# Tuning a nanobody against an LtfC/p132/Gp6 beta-sandwich protein

The starting design was a 112-residue nanobody (VHH) modeled against an LtfC/p132/Gp6 beta-sandwich domain-containing protein, possibly just one domain of it. All structures and binding effects described here were computed, and none was tested experimentally.

Target sequence: MTAATYDLVIDQGSDFAIDLTITEGGTAKNLTGYSGRAQIRTTHAATSTSASFTVTIVNAANGTMKLELQAATTTALAAGRYVYDLEIHTANDATVKRLIQGSVTINQQVTR

Starting nanobody: EVQLVESGGGLVQAGGSLRLSCVASGIDIENAIMAWYRQPPGNERDWVATIAEDILLYADSVKGRFTVSRDNAKNTLYLQMNSLEPEDTATYYCWDKKYKIWGQGTLVTVSS

Folding the sequences together gives this model.
Amino acid sequence: MTAATYDLVIDQGSDFAIDLTITEGGTAKNLTGYSGRAQIRTTHAATSTSASFTVTIVNAANGTMKLELQAATTTALAAGRYVYDLEIHTANDATVKRLIQGSVTINQQVTR
Amino acid sequence: EVQLVESGGGLVQAGGSLRLSCVASGIDIENAIMAWYRQPPGNERDWVATIAEDILLYADSVKGRFTVSRDNAKNTLYLQMNSLEPEDTATYYCWDKKYKIWGQGTLVTVSS
């Protein structure tokens, strides 16, 4: 299973949101029974998480979900380049699928 | 040579629908990361939607109204636009991440 690669650019100090639809073979994936999680780290091997996205399943039957970071979180992240991924999983991680992975660039804010 | 050619733009009344097409040559779109952008008159080019394998990503402003898809047999990327508003008036561009190329654009005008 190979996750899609998609890089994010997030402005420090701003709210961030992105909406996703997950498909299989061109048809929306039913996400009933799944939860999402997504973490940001300085490197893939880093032992601590720099931040976690809020992951919401918006409409499970239609495969829709949302990734968010609040402004307080993006303000607290040092400017620079990070890595992230997004996984969906069932109870007790009986099934885990990584959907997206890539880089996150946090752009420095000027106005504080 | 890699080329992207958009079509399907035109004049439509608010509340109406259009489907844009982007025919790709010289690349196989099946696993490509491709996107739609739009440039409103007198403004910068804004991201609209991305398709990355089985993941569809949307800007908040078009969520629920626009759907990106592809037909691998025709090597064509689509943007279905529903519930169009005057603020959707722009030249719409297709973009490929790997080769960093743009199509020529197709103009969409939404009248009130």

Residues are numbered sequentially along each chain, without an antibody numbering scheme.

The nanobody sat with CDR2 alongside a target strand. Its Y58, L56 and D54 formed backbone-to-backbone hydrogen bonds with target D19, T21 and T23, respectively, much as neighboring strands do in a sheet. Binder W47, T50, I55 and L57 covered a largely hydrophobic patch of target Y6, I18, L20, I22 and I100. Binder K63 and K97 formed salt bridges with target D19 and D7.

Each candidate was built on, and compared with, the best design so far, called the current lead. Changes always refer to the nanobody.

## Along the CDR2 strand

The D54I/L57F substitutions reduced predicted affinity for the target. In CDR2, D54 had hydrogen-bonded to target T23 through both backbone and side chain, while L57 lay against target Y6, I18 and L20. Isoleucine has no polar side-chain group, and phenylalanine needs more room than leucine. Either could have mattered, but the candidate could not be placed reliably, and the starting design remained the lead.

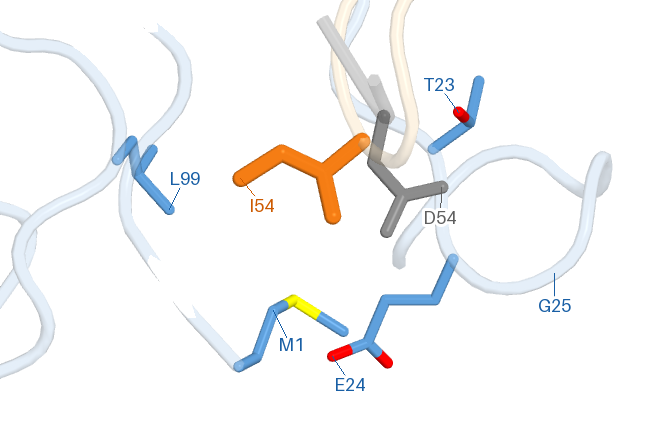
D54I near target T23, E24 and G25, with the old side chain gray, the new one orange and target residues blue. Only one of the repeated predictions is pictured each time, with dashes for its possible hydrogen bonds; the text counts only contacts that most of the models share.

Predicted binding after L56E was weaker. Besides its backbone bond, L56 had rested its side chain on target T21 and T23. No dependable binding arrangement emerged with glutamate, whose charge is plausibly a poorer match for the threonine methyl groups.

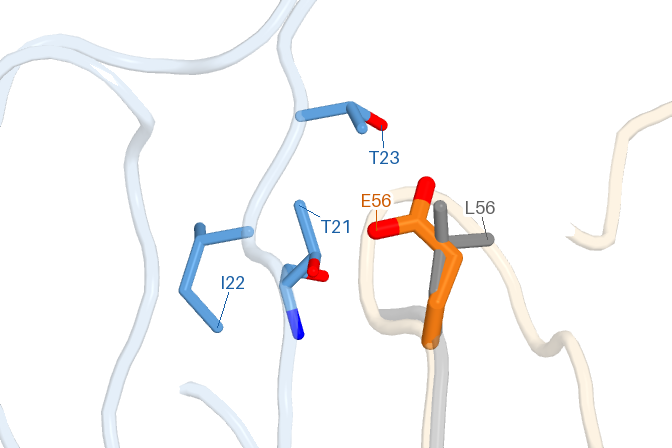
L56E overlaid on the earlier design's pose, beside target T21, I22 and T23.

The model indicated that E53D strengthened the interface. This CDR2 residue touched target A4 both before and after, while binder L57 lost its contact with target I18. Aspartate keeps the charge on a shorter, less flexible side chain, but the contacts do not explain the gain. E53D was carried forward.

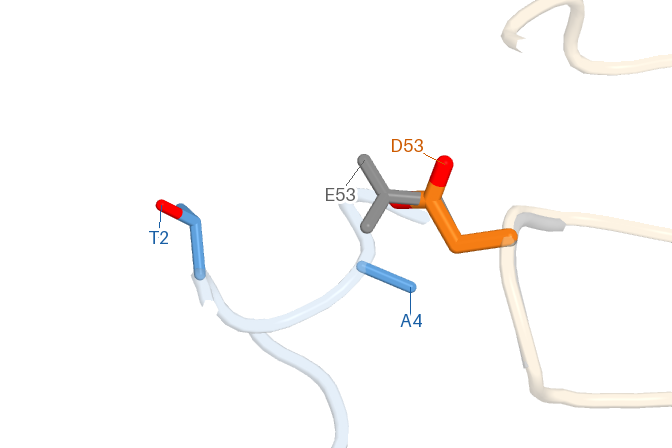
E53D beside target T2 and A4.

Modeled binding deteriorated sharply after T50Y. The small CDR2 threonine had sat against target Y6, and with tyrosine the binder's position became uncertain. The likeliest inference is that a second large ring did not fit there.

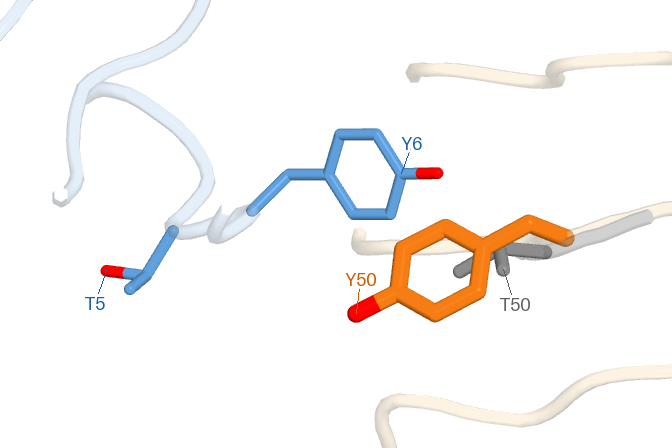
T50Y near target T5 and Y6.

Carrying L56Y, the binder was predicted to be impaired relative to the current lead. Tyrosine kept the backbone bond to target T21 and side-chain contact with T23, but no longer lay against T21. Binder D53 also lost contact with target A4. Hydrogen bonds gained from binder W47 to target Y6 and from binder D54 to target T23 evidently did not compensate.

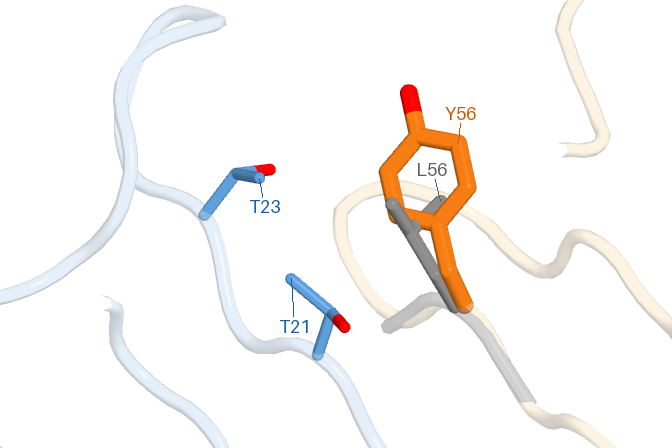
L56Y beside target T21 and T23.

The L56K/Y58K substitutions lowered predicted affinity. Both positions had paired with the target strand, at T21 and D19, and the candidate yielded no trustworthy complex. A lysine near target D19 might look attractive, but these changes also replaced broad, largely nonpolar side chains with flexible, charged ones. Their separate effects are unknown.

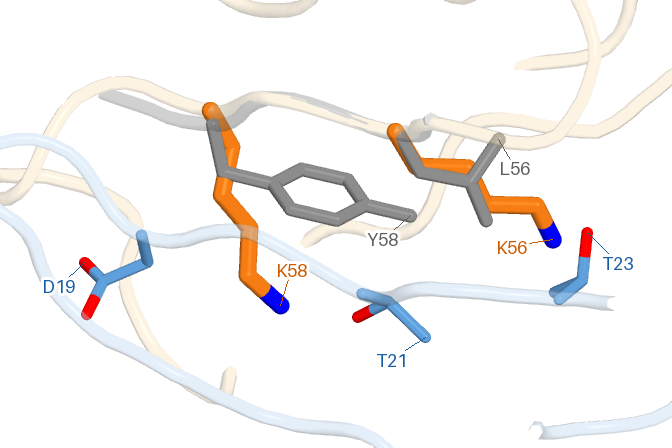
L56K/Y58K along target D19, T21 and T23.

Binding after L56F/Y58H was also computed to be weaker. F56 retained leucine's backbone bond and its contacts with target T21 and T23, and H58 retained the backbone bond to target D19. The contacts therefore leave the loss unexplained, and the E53D design stayed in the lead.

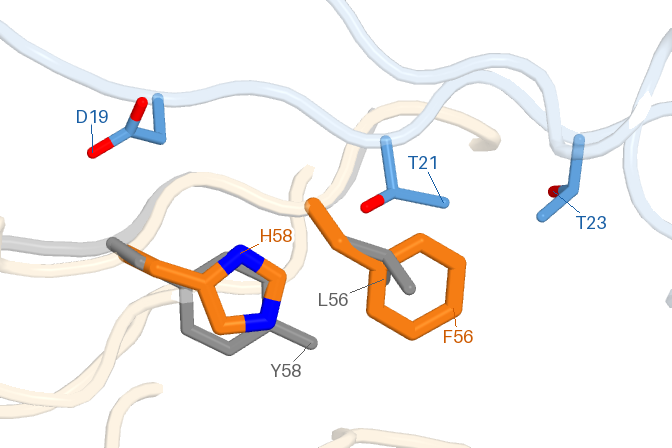
L56F/Y58H along target D19, T21 and T23.

## CDR1 and CDR3

According to the model, M34L/K97D strengthened the interface. Position 34 in CDR1 had no persistent target contact as either methionine or leucine. In CDR3, K97 had formed a salt bridge with target D7, whereas D97 made no lasting contact. That salt bridge was thus dispensable in this pair, perhaps because exposed ion pairs compete with water and often contribute little. The contacts reveal no source for the gain, and neither change can be credited alone. Both joined the current lead.

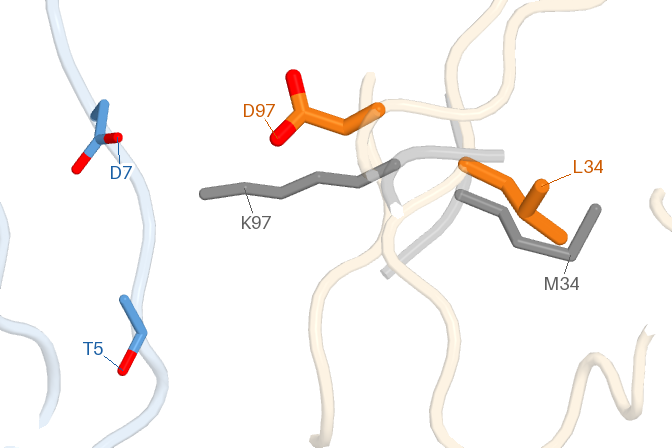
M34L/K97D, with target T5 and D7.

Predicted binding remained comparable after N31D. Neither the asparagine nor the similarly sized aspartate engaged the target consistently, so the added charge in CDR1 presumably had little to act on. The change was not kept.

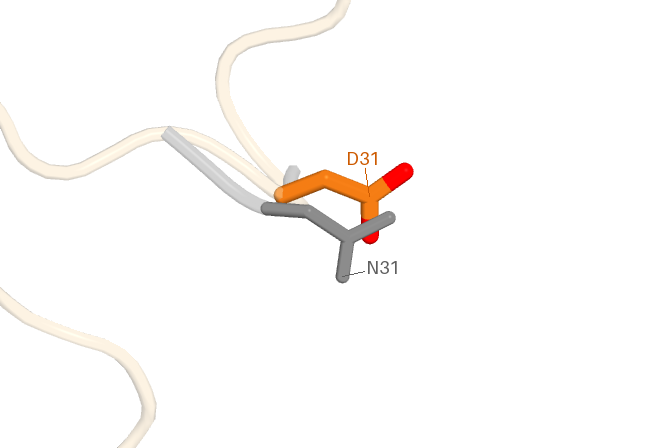
N31D, with no target residue close enough to be drawn.

## The CDR2 turn and the surface around target Y6

Carrying D54I/L57F, now on the E53D/M34L/K97D background, the binder was predicted to bind less well than the current lead. This time the complex could be interpreted. I54 kept the backbone bonds to target T23 but moved its side-chain contact to target M1. F57 added target I18 to Y6 and L20, and binder I55 reached target A4. However, binder W47 lost target I18, and binder T50 lost both its packing and the hydrogen bond it made to target Y6 in the lead. The new contacts seem to have come at the expense of established ones.

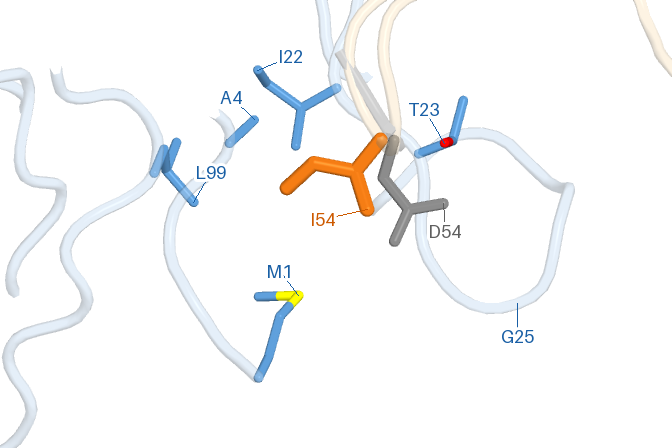
D54I among target M1, I22, T23 and G25.

The D53R/L56D substitutions greatly reduced predicted affinity. D53 had touched target A4, and L56 had lain across target T21 and T23. The candidate, which reversed one charge and introduced another, had no reliable placement. This fits the earlier results with charge at position 56, although the arginine may share responsibility.

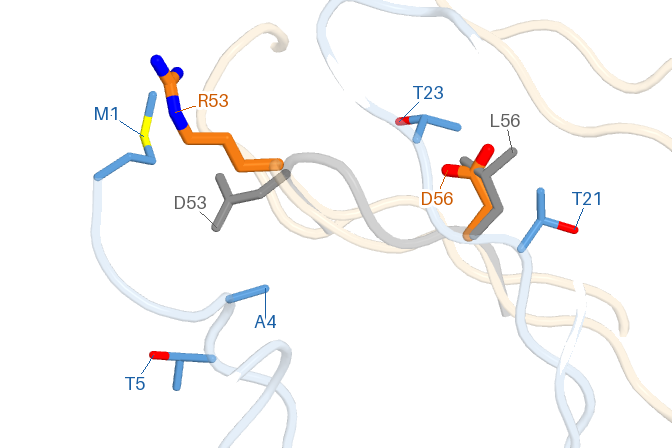
D53R/L56D overlaid on the earlier design's pose, near target A4, T21 and T23.

Predicted binding after L56E/L57I was much weaker. The two leucines had covered target T21 and T23 on one side of the strand and Y6 and L20 on the other. The model could not settle on a complex without them. L56E had already been unfavorable alone, and isoleucine's branch near the backbone may have added a poor fit.

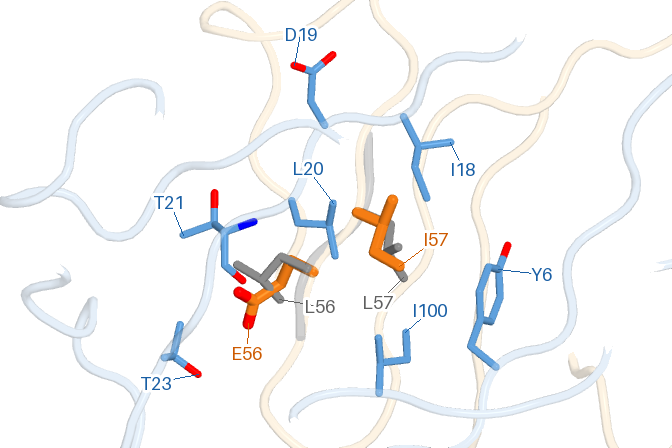
L56E/L57I overlaid on the earlier design's pose, near target Y6, L20, T21 and T23.

The model suggested that D54L/I55W weakened the interface. L54 kept a backbone bond to target T23, but its side chain turned to the target's K97 and L99. In CDR2, I55 had touched target L20, I22 and I100. Tryptophan exchanged I22 for Y6 and hydrogen-bonded to the backbone of target L99.

The whole binder shifted, possibly to accommodate the large ring. Binder I33 gained contact with target A4, and binder D53 a backbone hydrogen bond to target T23, but the W47 contact with target I18 and the T50 interactions with target Y6 disappeared.

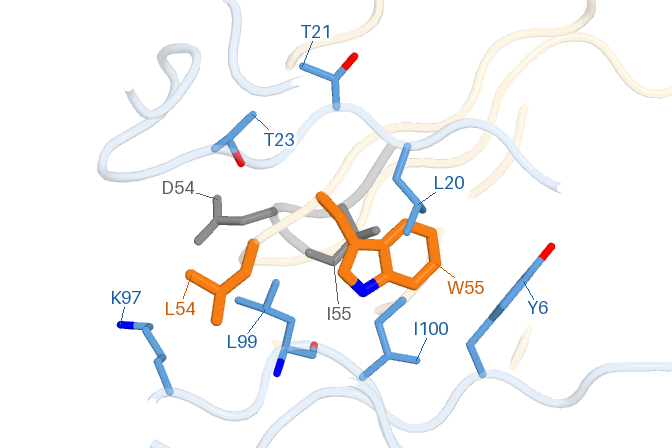
D54L/I55W among target Y6, L20, T23, K97, L99 and I100.

Computed binding deteriorated after D54E/L57I. The longer glutamate kept the backbone bonds to target T23, added hydrogen bonds to T23 and the backbone of G25 and G26, and touched M1 and E24. I57 added target I18 to leucine's contacts. Yet binder T50 lost its hydrogen bond to target Y6, and the richer set of contacts did not displace the current lead.

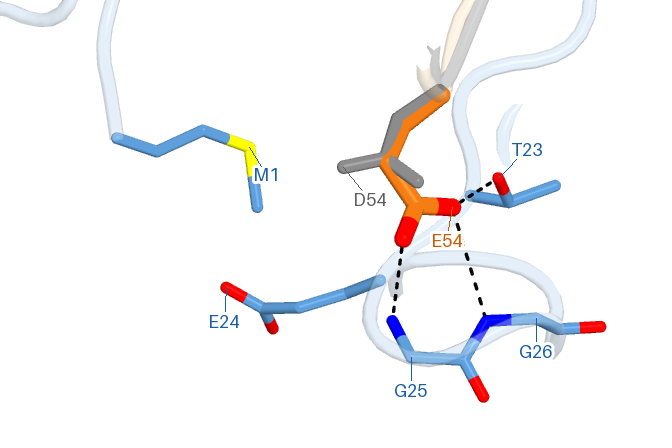
D54E beside target T23, E24, G25 and G26.

Carrying A52V/D54E, the binder was predicted to be improved over the current lead. In CDR2, A52 had only grazed target A4 and T5, whereas the larger valine sat against Y6. E54 again hydrogen-bonded to target T23 and the backbone of G25 and G26, where backbone NH groups can suit a carboxylate. Binder L56 lost contact with target T23.

Because D54E appeared in both this candidate and the previous one, the difference between them lay in A52V, in keeping L57, or in both. Glutamate's own contribution was never isolated. Both changes were carried forward.

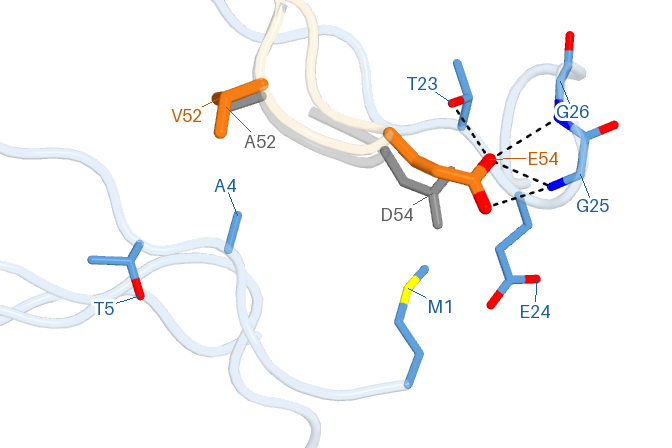
A52V/D54E near target A4, T5, T23, E24, G25 and G26.

The I33R/L57V substitutions markedly reduced predicted affinity. I33 in CDR1 had leaned on target Y6, while arginine instead hydrogen-bonded to the backbone of target T5. V57 kept target Y6 and L20 and added I18. Meanwhile, binder W47 lost target I18, T50 lost its hydrogen bond to target Y6, and V52 lost contact with that ring. The pair probably disrupted the cluster around Y6, and it was not kept.

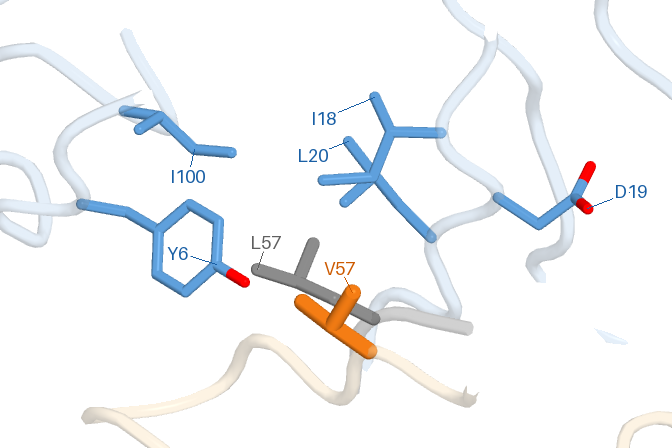
L57V near target Y6, I18, L20 and I100.

## The assembled interface

The best design overall carried M34L/A52V/E53D/D54E/K97D. It was predicted to bind far better than the starting nanobody, with moderate confidence in the modeled interface.

Final nanobody: EVQLVESGGGLVQAGGSLRLSCVASGIDIENAILAWYRQPPGNERDWVATIVDEILLYADSVKGRFTVSRDNAKNTLYLQMNSLEPEDTATYYCWDDKYKIWGQGTLVTVSS

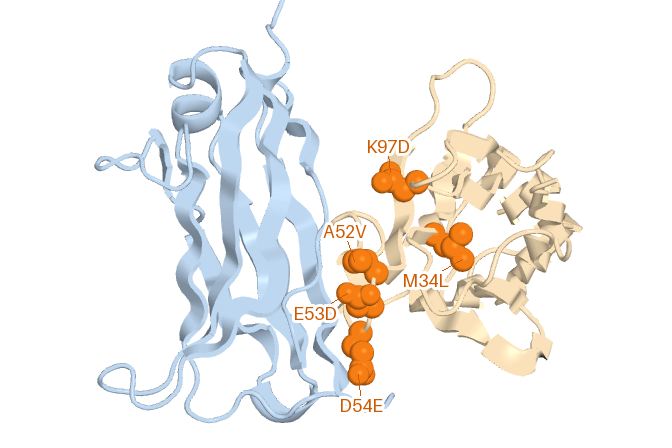
The final complex, with the target pale blue, the binder pale orange and side chains that differ from the start as orange spheres.

## What this target wants from a binder

The predictions favor a CDR2 strand whose positions 54, 56 and 58 pair with the backbone of target T23, T21 and D19. Leucine was preferred at 56 over both glutamate and tyrosine. Tyrosine stayed at 58, although its replacements were tested only in pairs. At the turn, the favored design used aspartate at 53 beside target A4 and glutamate at 54 reaching the G25 and G26 backbone.

Around target Y6, the models favor small to medium side chains: binder I33, V52 and L57 for nonpolar contact, and T50 for packing and a hydrogen bond. Binder W47 and I55 extended this coverage to target I18 and I22. In the framework, K63 and D60 formed salt bridges with target D19 and K66, although D60 also lay near the like-charged D19. Neither position was varied.

The predictions argue against a large ring at 50 and charge at 56. With less certainty, since these changes came in pairs, they also disfavor hydrophobic residues at 54, tryptophan at 55, arginine at 33 or 53, and replacing L57. Above all, they favor preserving the fit around target Y6, because no candidate that disturbed it made up the loss with new contacts.